The binder covers a mixed surface on a PqqD family protein from Bacteroidales: a helical face where nonpolar side chains lie among charged ones, together with neighbouring strands and loops.

Target sequence: MKIDNNYKLRDIAGECIVVNQGTEQVSMTRIISLNESARTLYEALQGKDFETEDAAKVLVDTYQISQEQALTDAAKWISGLQKCGIIE

Starting antibody Fv: VH: QVQLVQSGAEVKKPGSSVKVSCKASGGSLYDARISWVRQAPGQGLEYLGYIITLRGTTRYNQKFKGRVTITADKSTSTAYMELSSLRSEDTAVYYCARNGDFFEFHTPFAYWGQGTMVTVSS VL: DVVMTQSPLSLPVTLGQPASISCRSSQSLEKFMNTYNLYWFQQRPGQSPRRLIYKASNRSSGVPDRFSGSGSGTDFTLKISRVEAEDVGVYYCMQSRQFPYTFGQGTKLEIK

This is the structural model for those sequences.
């Protein structure tokens, strides 16, 4: 699976948000704000083909959490971005 | 789904301390914002402070600075609030609350604990 | 601290009728263009608060669409299009634009 290249991270007013670059109108009616760990996943995996296990490995390597916790959180991260149409 | 389960009711004497726990289930506390809010009987909501569990960063409402300490233990998915030098006006229900999951980090109070009654009486 | 002022403080409503609660802040709650750090909570009798609206106009998951939020700057409104019996409780606005976070006084909604 891949992150859609039209969606970029921006730092706006102290928040890390995901912005669609492919529209001429900027809509701020829905804000997707990332915590530090979600941003780390996005930065590590953008531009790559990946599976859930690849995302879990990023979390384990970065935060020294259990494999079970990392797989659970990676799946939530993927599901959330798929529901928003950001991961294909 | 994240659930926050708090420790049981406490009766305390003036001048003592109380430590309320808030255990998360169905989610992780390794990178969460946990806030504490209180409500005196028949009154509104009052904010105490927060912890961001990833780095242990805390911020306290200056009204309570010096009496409130907020901590977290990521290994047990539990946050704690300690209030010292208790007074009768500290009698309240104490709530923990958490920000949303990864995409709601800056959207506070998405999930609430059941509350812990703390009664301070002589 | 940012002062949050709600009106009315008591709101008796007939079942099936609309209800509207106002919240005014002492400072602008705009964080960036068209984004406001204003939240609405419902507290049913004997229960923990529940978030209804985040960022002024976004419904939280599981909140019925009869609830809507609007407003900008310093003036915000929570609307219930058709009040149901389960809507009885106290409603609070809250700002997170400036620390410490502060709540309005609460609006007690009752069925008359």
């Amino acid at each position: 699976m891949k992150i859609d290249n039209n969606y970029k991270l921006r730092d706006i007013a102290g928040e890390c948000i995901v912005v669609n670059q492919g529209t001429e109108q900027v809509s701020m009616t829905r804000i997707i704000s990332l915590n530090e760990s979600a941003r780390t996943l996005y930065e590590a995996l953008q531009g790559k083909d990946f599976e859930t296990e690849d995302a879990a490995k990023v979390l384990v390597d970065t935060y020294q959490i259990s494999q079970e916790q990392a797989l659970t959180d990676a799946a939530k991260w993927i599901s959330g971005l798929q529901k928003c149409g950001i991961i294909e | 789904q994240v659930q926050l389960v708090q420790s049981g009711a406490e009766v305390k004497k003036p001048g003592s301390s109380v430590k309320v726990s808030c255990k998360a289930s169905g989610g992780s506390l390794y990178d969460a914002r946990i806030s504490w809010v209180r409500q005196a009987p028949g009154q509104g909501l009052e904010y105490l402070g927060y912890i961001i569990t990833l780095r242990g960063t805390t911020r306290y409402n200056q009204k309570f600075k010096g009496r409130v300490t907020i901590t977290a233990d990521k290994s047990t998915s539990t946050a704690y609030m300690e209030l010292s030098s208790l007074r009768s006006e500290d009698t309240a229900v104490y709530y923990c609350a958490r920000n949303g999951d990864f995409f709601e980090f800056h959207t506070p109070f998405a999930y609430w604990g059941q509350g812990t009654m703390v009664t301070v009486s002589s | 601290d940012v002062v949050m002022t709600q009106s009315p403080l008591s709101l008796p409503v007939t079942l099936g009728q609309p209800a509207s609660i106002s919240c005014r802040s002492s400072q602008s709650l705009e964080k960036f263009m068209n984004t406001y750090n204003l939240y609405w909570f419902q507290q049913r009798p004997g229960q923990s608060p529940r978030r209804l609206i985040y960022k002024a106009s976004n419904r939280s998951s599981g909140v019925p669409d009869r609830f809507s939020g609007s407003g900008s700057g310093t003036d915000f409104t929570l609307k219930i299009s058709r009040v149901e019996a389960e809507d009885v409780g106290v409603y609070y606005c809250m700002q997170s634009r400036q620390f410490p976070y502060t709540f309005g006084q609460g609006t007690k909604l009752e069925i008359k």

Binder residues carry the prefix HC (heavy chain) or LC (light chain), and residues without a prefix belong to the target. Numbering runs sequentially along each chain and follows no antibody scheme. All structures and binding outcomes here are computed, not measured. Each variant is built on and compared with the best design so far, called the reference.

## Variant 1: HC S28Q, HC L54R

HC S28Q with HC L54R on this target: a predicted impairment. In the reference, HC S28 in CDR-H1 grazes Q69 and D73, while HC L54 in CDR-H2 rests against E36 and Y63. The variant cannot be placed reliably on the target, so contacts explain neither edit's part. Both are dropped.

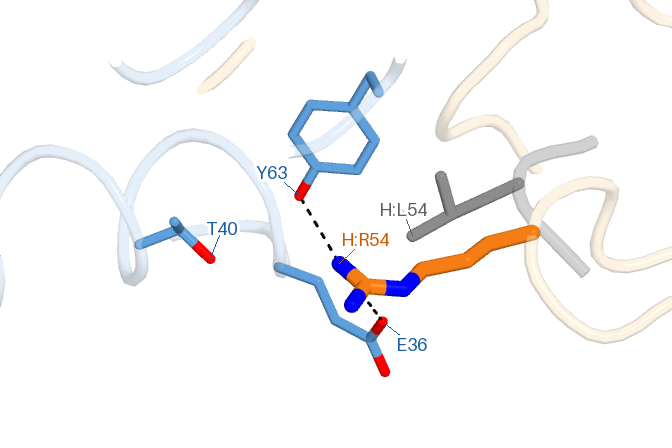
HC L54R near E36, T40 and Y63, with the old side chain gray, the new one orange and target residues blue. Each close-up shows one of several predicted models, with close polar atoms joined by dashes; some don't hold up in repeat predictions, and the text doesn't count them.

## Variant 2: LC M33P, LC T35N

The edits here are LC M33P and LC T35N: predicted binding improves. Both CDR-L1 positions initially only skim M28. Afterwards LC P33 packs against M28 and LC N35 against I31, although HC F103 leaves W77. A closer fit, perhaps with stiffening by proline, may explain the gain, but neither edit is isolated. Both carry forward.

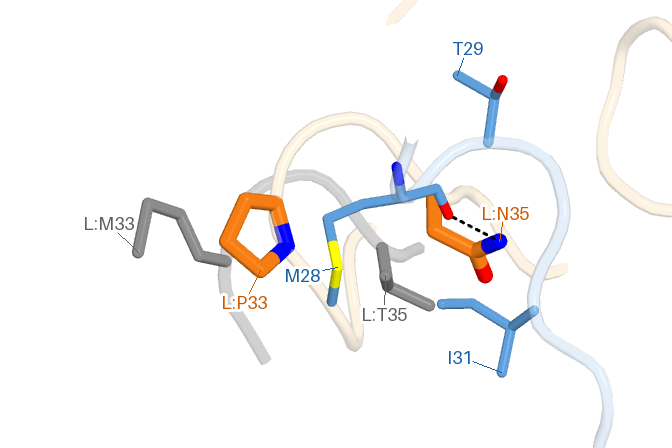
LC M33P and LC T35N beside M28, T29 and I31.

## Variant 3: HC Y30R, HC F102Y

The short version for HC Y30R with HC F102Y: likely no change in modelled binding. In CDR-H1, HC R30 replaces tyrosine's hydrogen bond to D73 with a salt bridge and stays against I65. In CDR-H3, HC Y102 adds a hydrogen bond to D73 but loses phenylalanine's contact with W77. Gains and losses may cancel, and the reference stands.

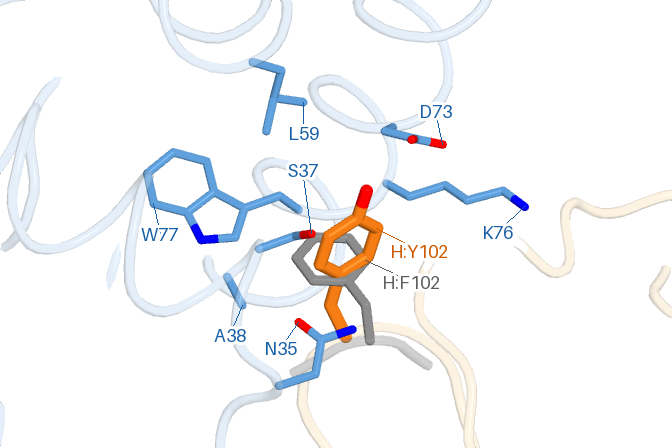
HC F102Y among N35, S37, A38, D73, K76 and W77.

## Variant 4: HC Y30W

Versus the reference, the HC Y30W variant is predicted to be the stronger binder. Like tyrosine, tryptophan hydrogen-bonds to D73 and lies against S37 and I65, but it also reaches Y63 and Q69. The broader ring plausibly outweighs contacts lost elsewhere in CDR-H1. The edit is kept.

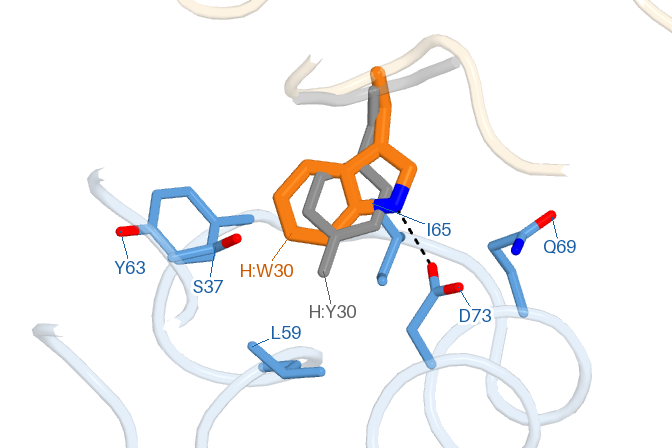
HC Y30W with S37, Y63, I65, Q69 and D73.

## Variant 5: HC W30P

HC W30P on this target: a large predicted impairment. No dependable pose emerges, so the new contacts are unknown. Proline can supply neither tryptophan's broad packing surface nor its hydrogen bond to D73, and it may distort the loop. HC W30 stays.

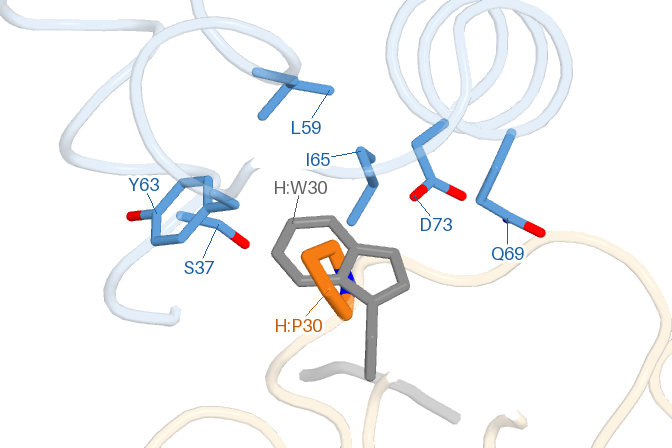
HC W30P with S37, Y63, I65, Q69 and D73.

## Variant 6: HC F103D

The edit under review is HC F103D: computed binding improves. This CDR-H3 position trades contact with G80 for contact with K76. Nearby, HC D101 gains a salt bridge to K76 and HC F105 meets I32, while HC D31 loses contacts with N35 and S37. A more acidic loop probably suits the lysine's positive charge. The edit joins the reference.

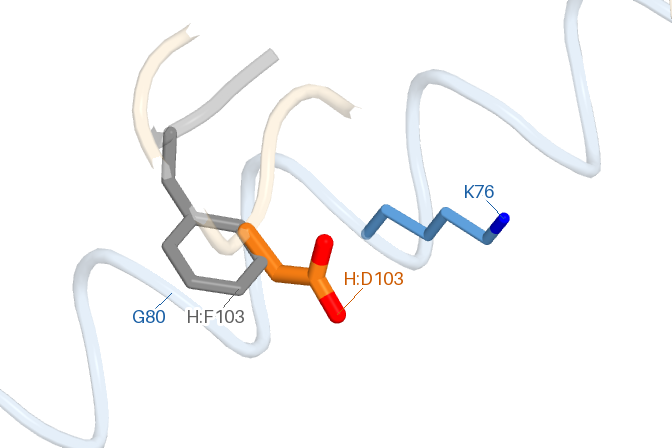
HC F103D near K76 and G80, with the old binder laid onto the new pose.

## Variant 7: LC K31L

The short version for LC K31L: worse predicted binding. In CDR-L1, LC K31 forms a salt bridge with E15 and a hydrogen bond to the A13 backbone. Leucine lies against I12 and E15 but can make neither polar interaction, and packing apparently does not compensate. The lysine is retained.

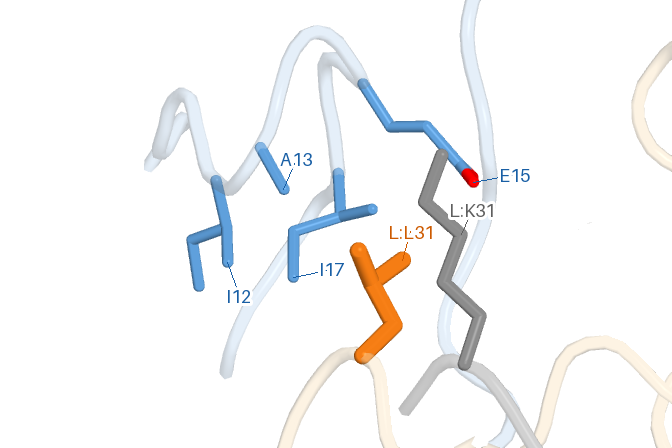
LC K31L beside I12, A13, E15 and I17.

## Variant 8: HC W30Y, HC R55H

Versus the reference, the variant with HC W30Y and HC R55H is expected to bind more strongly. The restored tyrosine keeps Y63, I65 and the hydrogen bond to D73. In CDR-H2, HC H55 replaces arginine's salt bridge to E36 with a hydrogen bond and packing, while HC D31 in CDR-H1 regains contacts with S37. Tryptophan's earlier advantage points to histidine as the helpful edit, but the background has changed and no variant isolates it. Both edits carry forward.

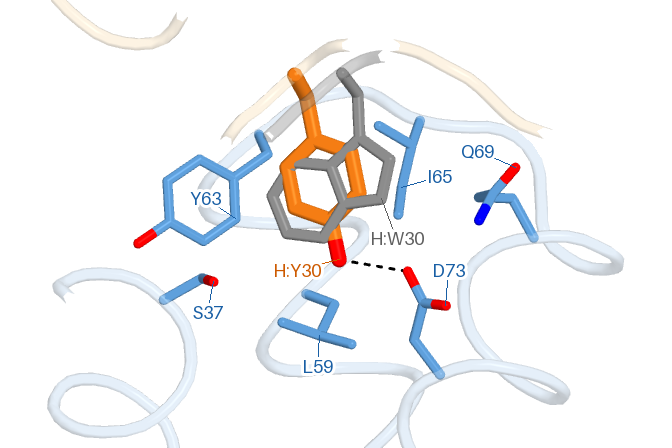
HC W30Y with S37, Y63, I65, Q69 and D73.

## Variant 9: HC S28P, LC K31N

HC S28P with LC K31N on this target: a severe impairment in predicted binding. Proline loses serine's backbone hydrogen bond to Q69 and only brushes the helix. LC N31 hydrogen-bonds to E15 but gives up the salt bridge and the A13 contacts. HC D101 also approaches the like-charged D73. Any of these may contribute, and neither edit is kept.

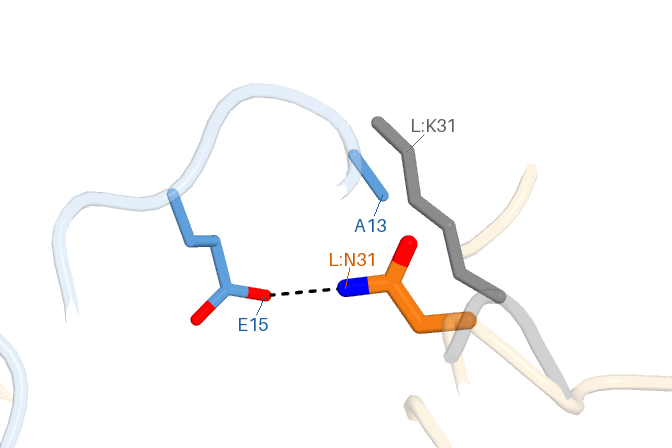
LC K31N near A13 and E15, with the old binder laid onto the new pose.

## Variant 10: HC F102W, HC H106Y

Here the edits are HC F102W and HC H106Y: modelled binding worsens sharply. Tryptophan retains phenylalanine's contacts with S37, A38, L41, D73, K76 and W77, and adds L59. HC Y106, also in CDR-H3, touches L34, N35 and A38 but loses histidine's hydrogen bond to N35. That loss, or crowding by the larger rings, may outweigh the added packing. The reference is unchanged.

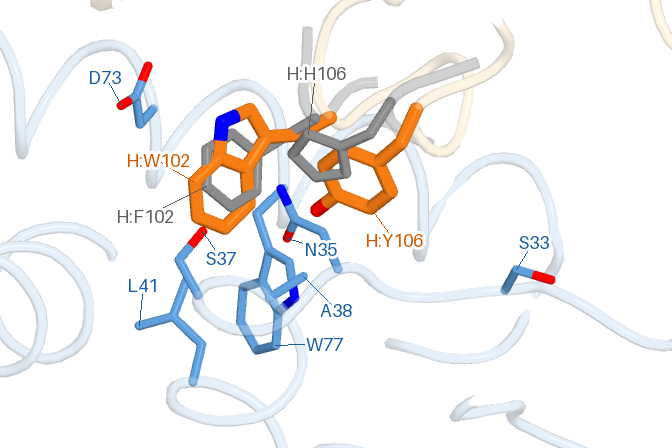
HC F102W and HC H106Y among N35, A38, L41, D73 and W77.

## Variant 11: HC L54T, HC D103I

The short version for HC L54T with HC D103I: much worse binding is expected. Threonine gains a hydrogen bond to E36 but loses Y63. Isoleucine leaves K76 for I32, G80 and L81, the binder shifts, and HC D101 no longer packs against K76. Loosening around Y63 or K76 could be responsible. Both edits are discarded.

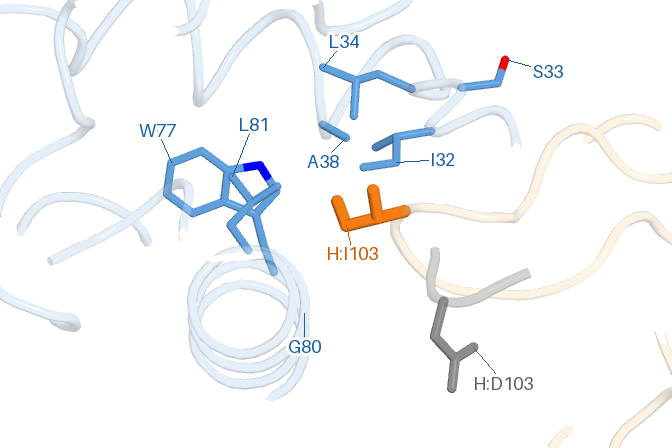
HC D103I near I32, G80 and L81, with the old binder laid onto the new pose.

## Variant 12: HC Y30L

Versus the reference, the HC Y30L variant is predicted to be a far weaker binder. Leucine still meets Y63 and I65 but neither packs against D73 nor hydrogen-bonds to it. HC S28 switches its hydrogen bonding from Q69 to D73, apparently without making up the loss. HC Y30 stays.

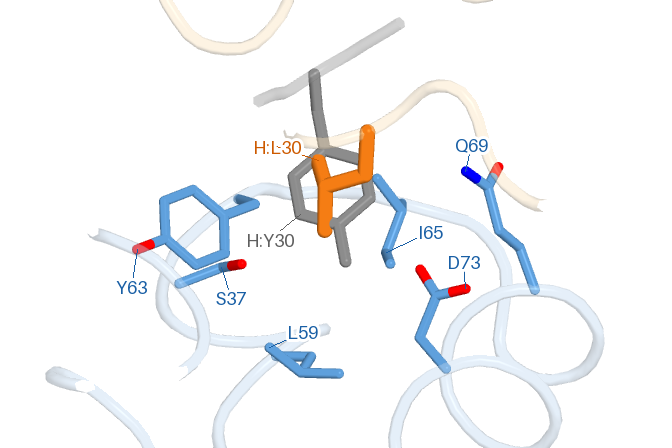
HC Y30L with Y63, I65, Q69 and D73.

## Variant 13: HC F105Y, LC K31L

HC F105Y with LC K31L on this target: a large computed impairment. In CDR-H3, tyrosine keeps I32 but loses G80 and C84, and the binder moves. Leucine again forfeits the polar interactions with E15 and A13. LC K31L alone costs less on an earlier reference, so the added hydroxyl may also fit poorly. Neither edit is adopted.

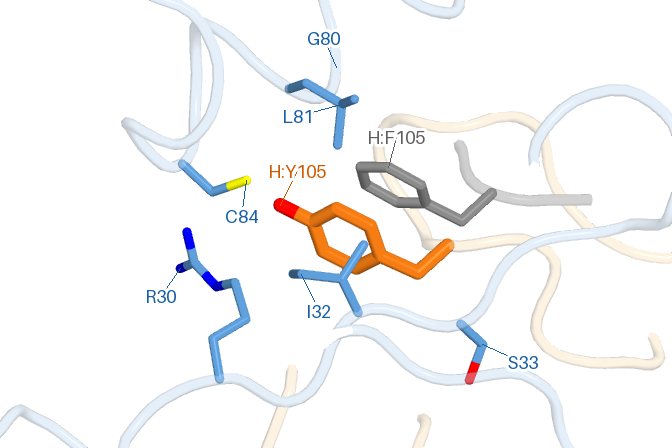
HC F105Y beside I32, G80, L81 and C84.

## Variant 14: HC Y30H

This variant tests HC Y30H: predicted binding worsens. Histidine preserves packing with Y63 and I65 but hydrogen-bonds to S37 instead of D73, perhaps because it is shorter than tyrosine. Its ring and substitute bond may explain why it costs less than leucine. The reference holds.

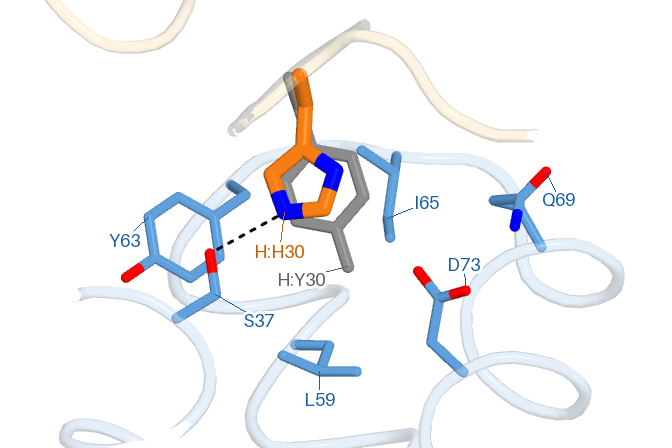
HC Y30H with S37, Y63, I65 and D73.

## Variant 15: HC L54F, HC F102L

The short version for HC L54F with HC F102L: far worse modelled binding. HC F54 keeps leucine's partners, E36 and Y63, but HC H55 loses its hydrogen bond to E36. HC L102 touches W77 and L81, abandoning S37, A38, L41, D73 and K76 as the binder repositions. An underfilled site between the helices is a plausible cause, though the edits are not separated. Both are dropped.

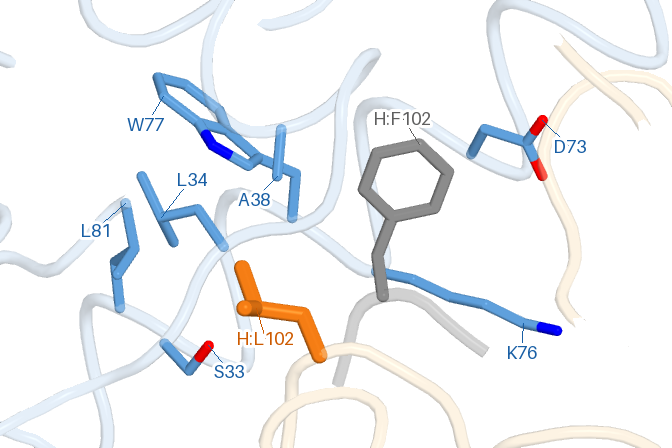
HC F102L among A38, D73, K76, W77 and L81.

## The resulting design

The best design is variant 8, predicted to bind far better than the start and modelled with a confident interface. It differs from the start by HC R55H, HC F103D, LC M33P and LC T35N.

Final sequence: VH: QVQLVQSGAEVKKPGSSVKVSCKASGGSLYDARISWVRQAPGQGLEYLGYIITLHGTTRYNQKFKGRVTITADKSTSTAYMELSSLRSEDTAVYYCARNGDFDEFHTPFAYWGQGTMVTVSS VL: DVVMTQSPLSLPVTLGQPASISCRSSQSLEKFPNNYNLYWFQQRPGQSPRRLIYKASNRSSGVPDRFSGSGSGTDFTLKISRVEAEDVGVYYCMQSRQFPYTFGQGTKLEIK

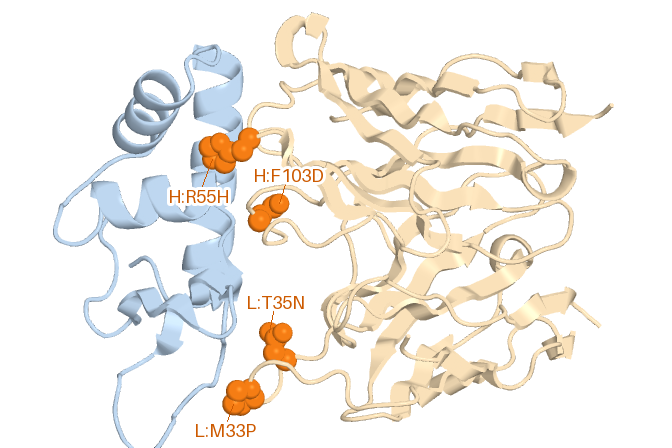
The final complex, with the target pale blue, the binder pale orange and side chains that differ from the start as orange spheres.

Single edits give the clearest guidance. At HC 30, the predictions favor a large aromatic that covers Y63 and I65 while donating a hydrogen bond to D73, meaning tyrosine or tryptophan over histidine, leucine or proline. They favor aspartate over phenylalanine at HC 103, beside K76 and its partner HC D101, and lysine over leucine at LC 31, facing E15 and the A13 backbone.

Evidence from paired edits is less certain. It favors phenylalanine at HC 102 between the helices, where tyrosine may be tolerated, and at HC 105 against I32, G80 and C84. It also favors leucine at HC 54, hydrogen-bonding histidines at HC 55 and HC 106, and LC P33 with LC N35 against M28 and I31. The predictions discourage proline at the tested CDR-H1 positions, enlarging HC 102 and HC 106 together, and trading polar contacts with D73, K76 or E15 for nonpolar packing alone.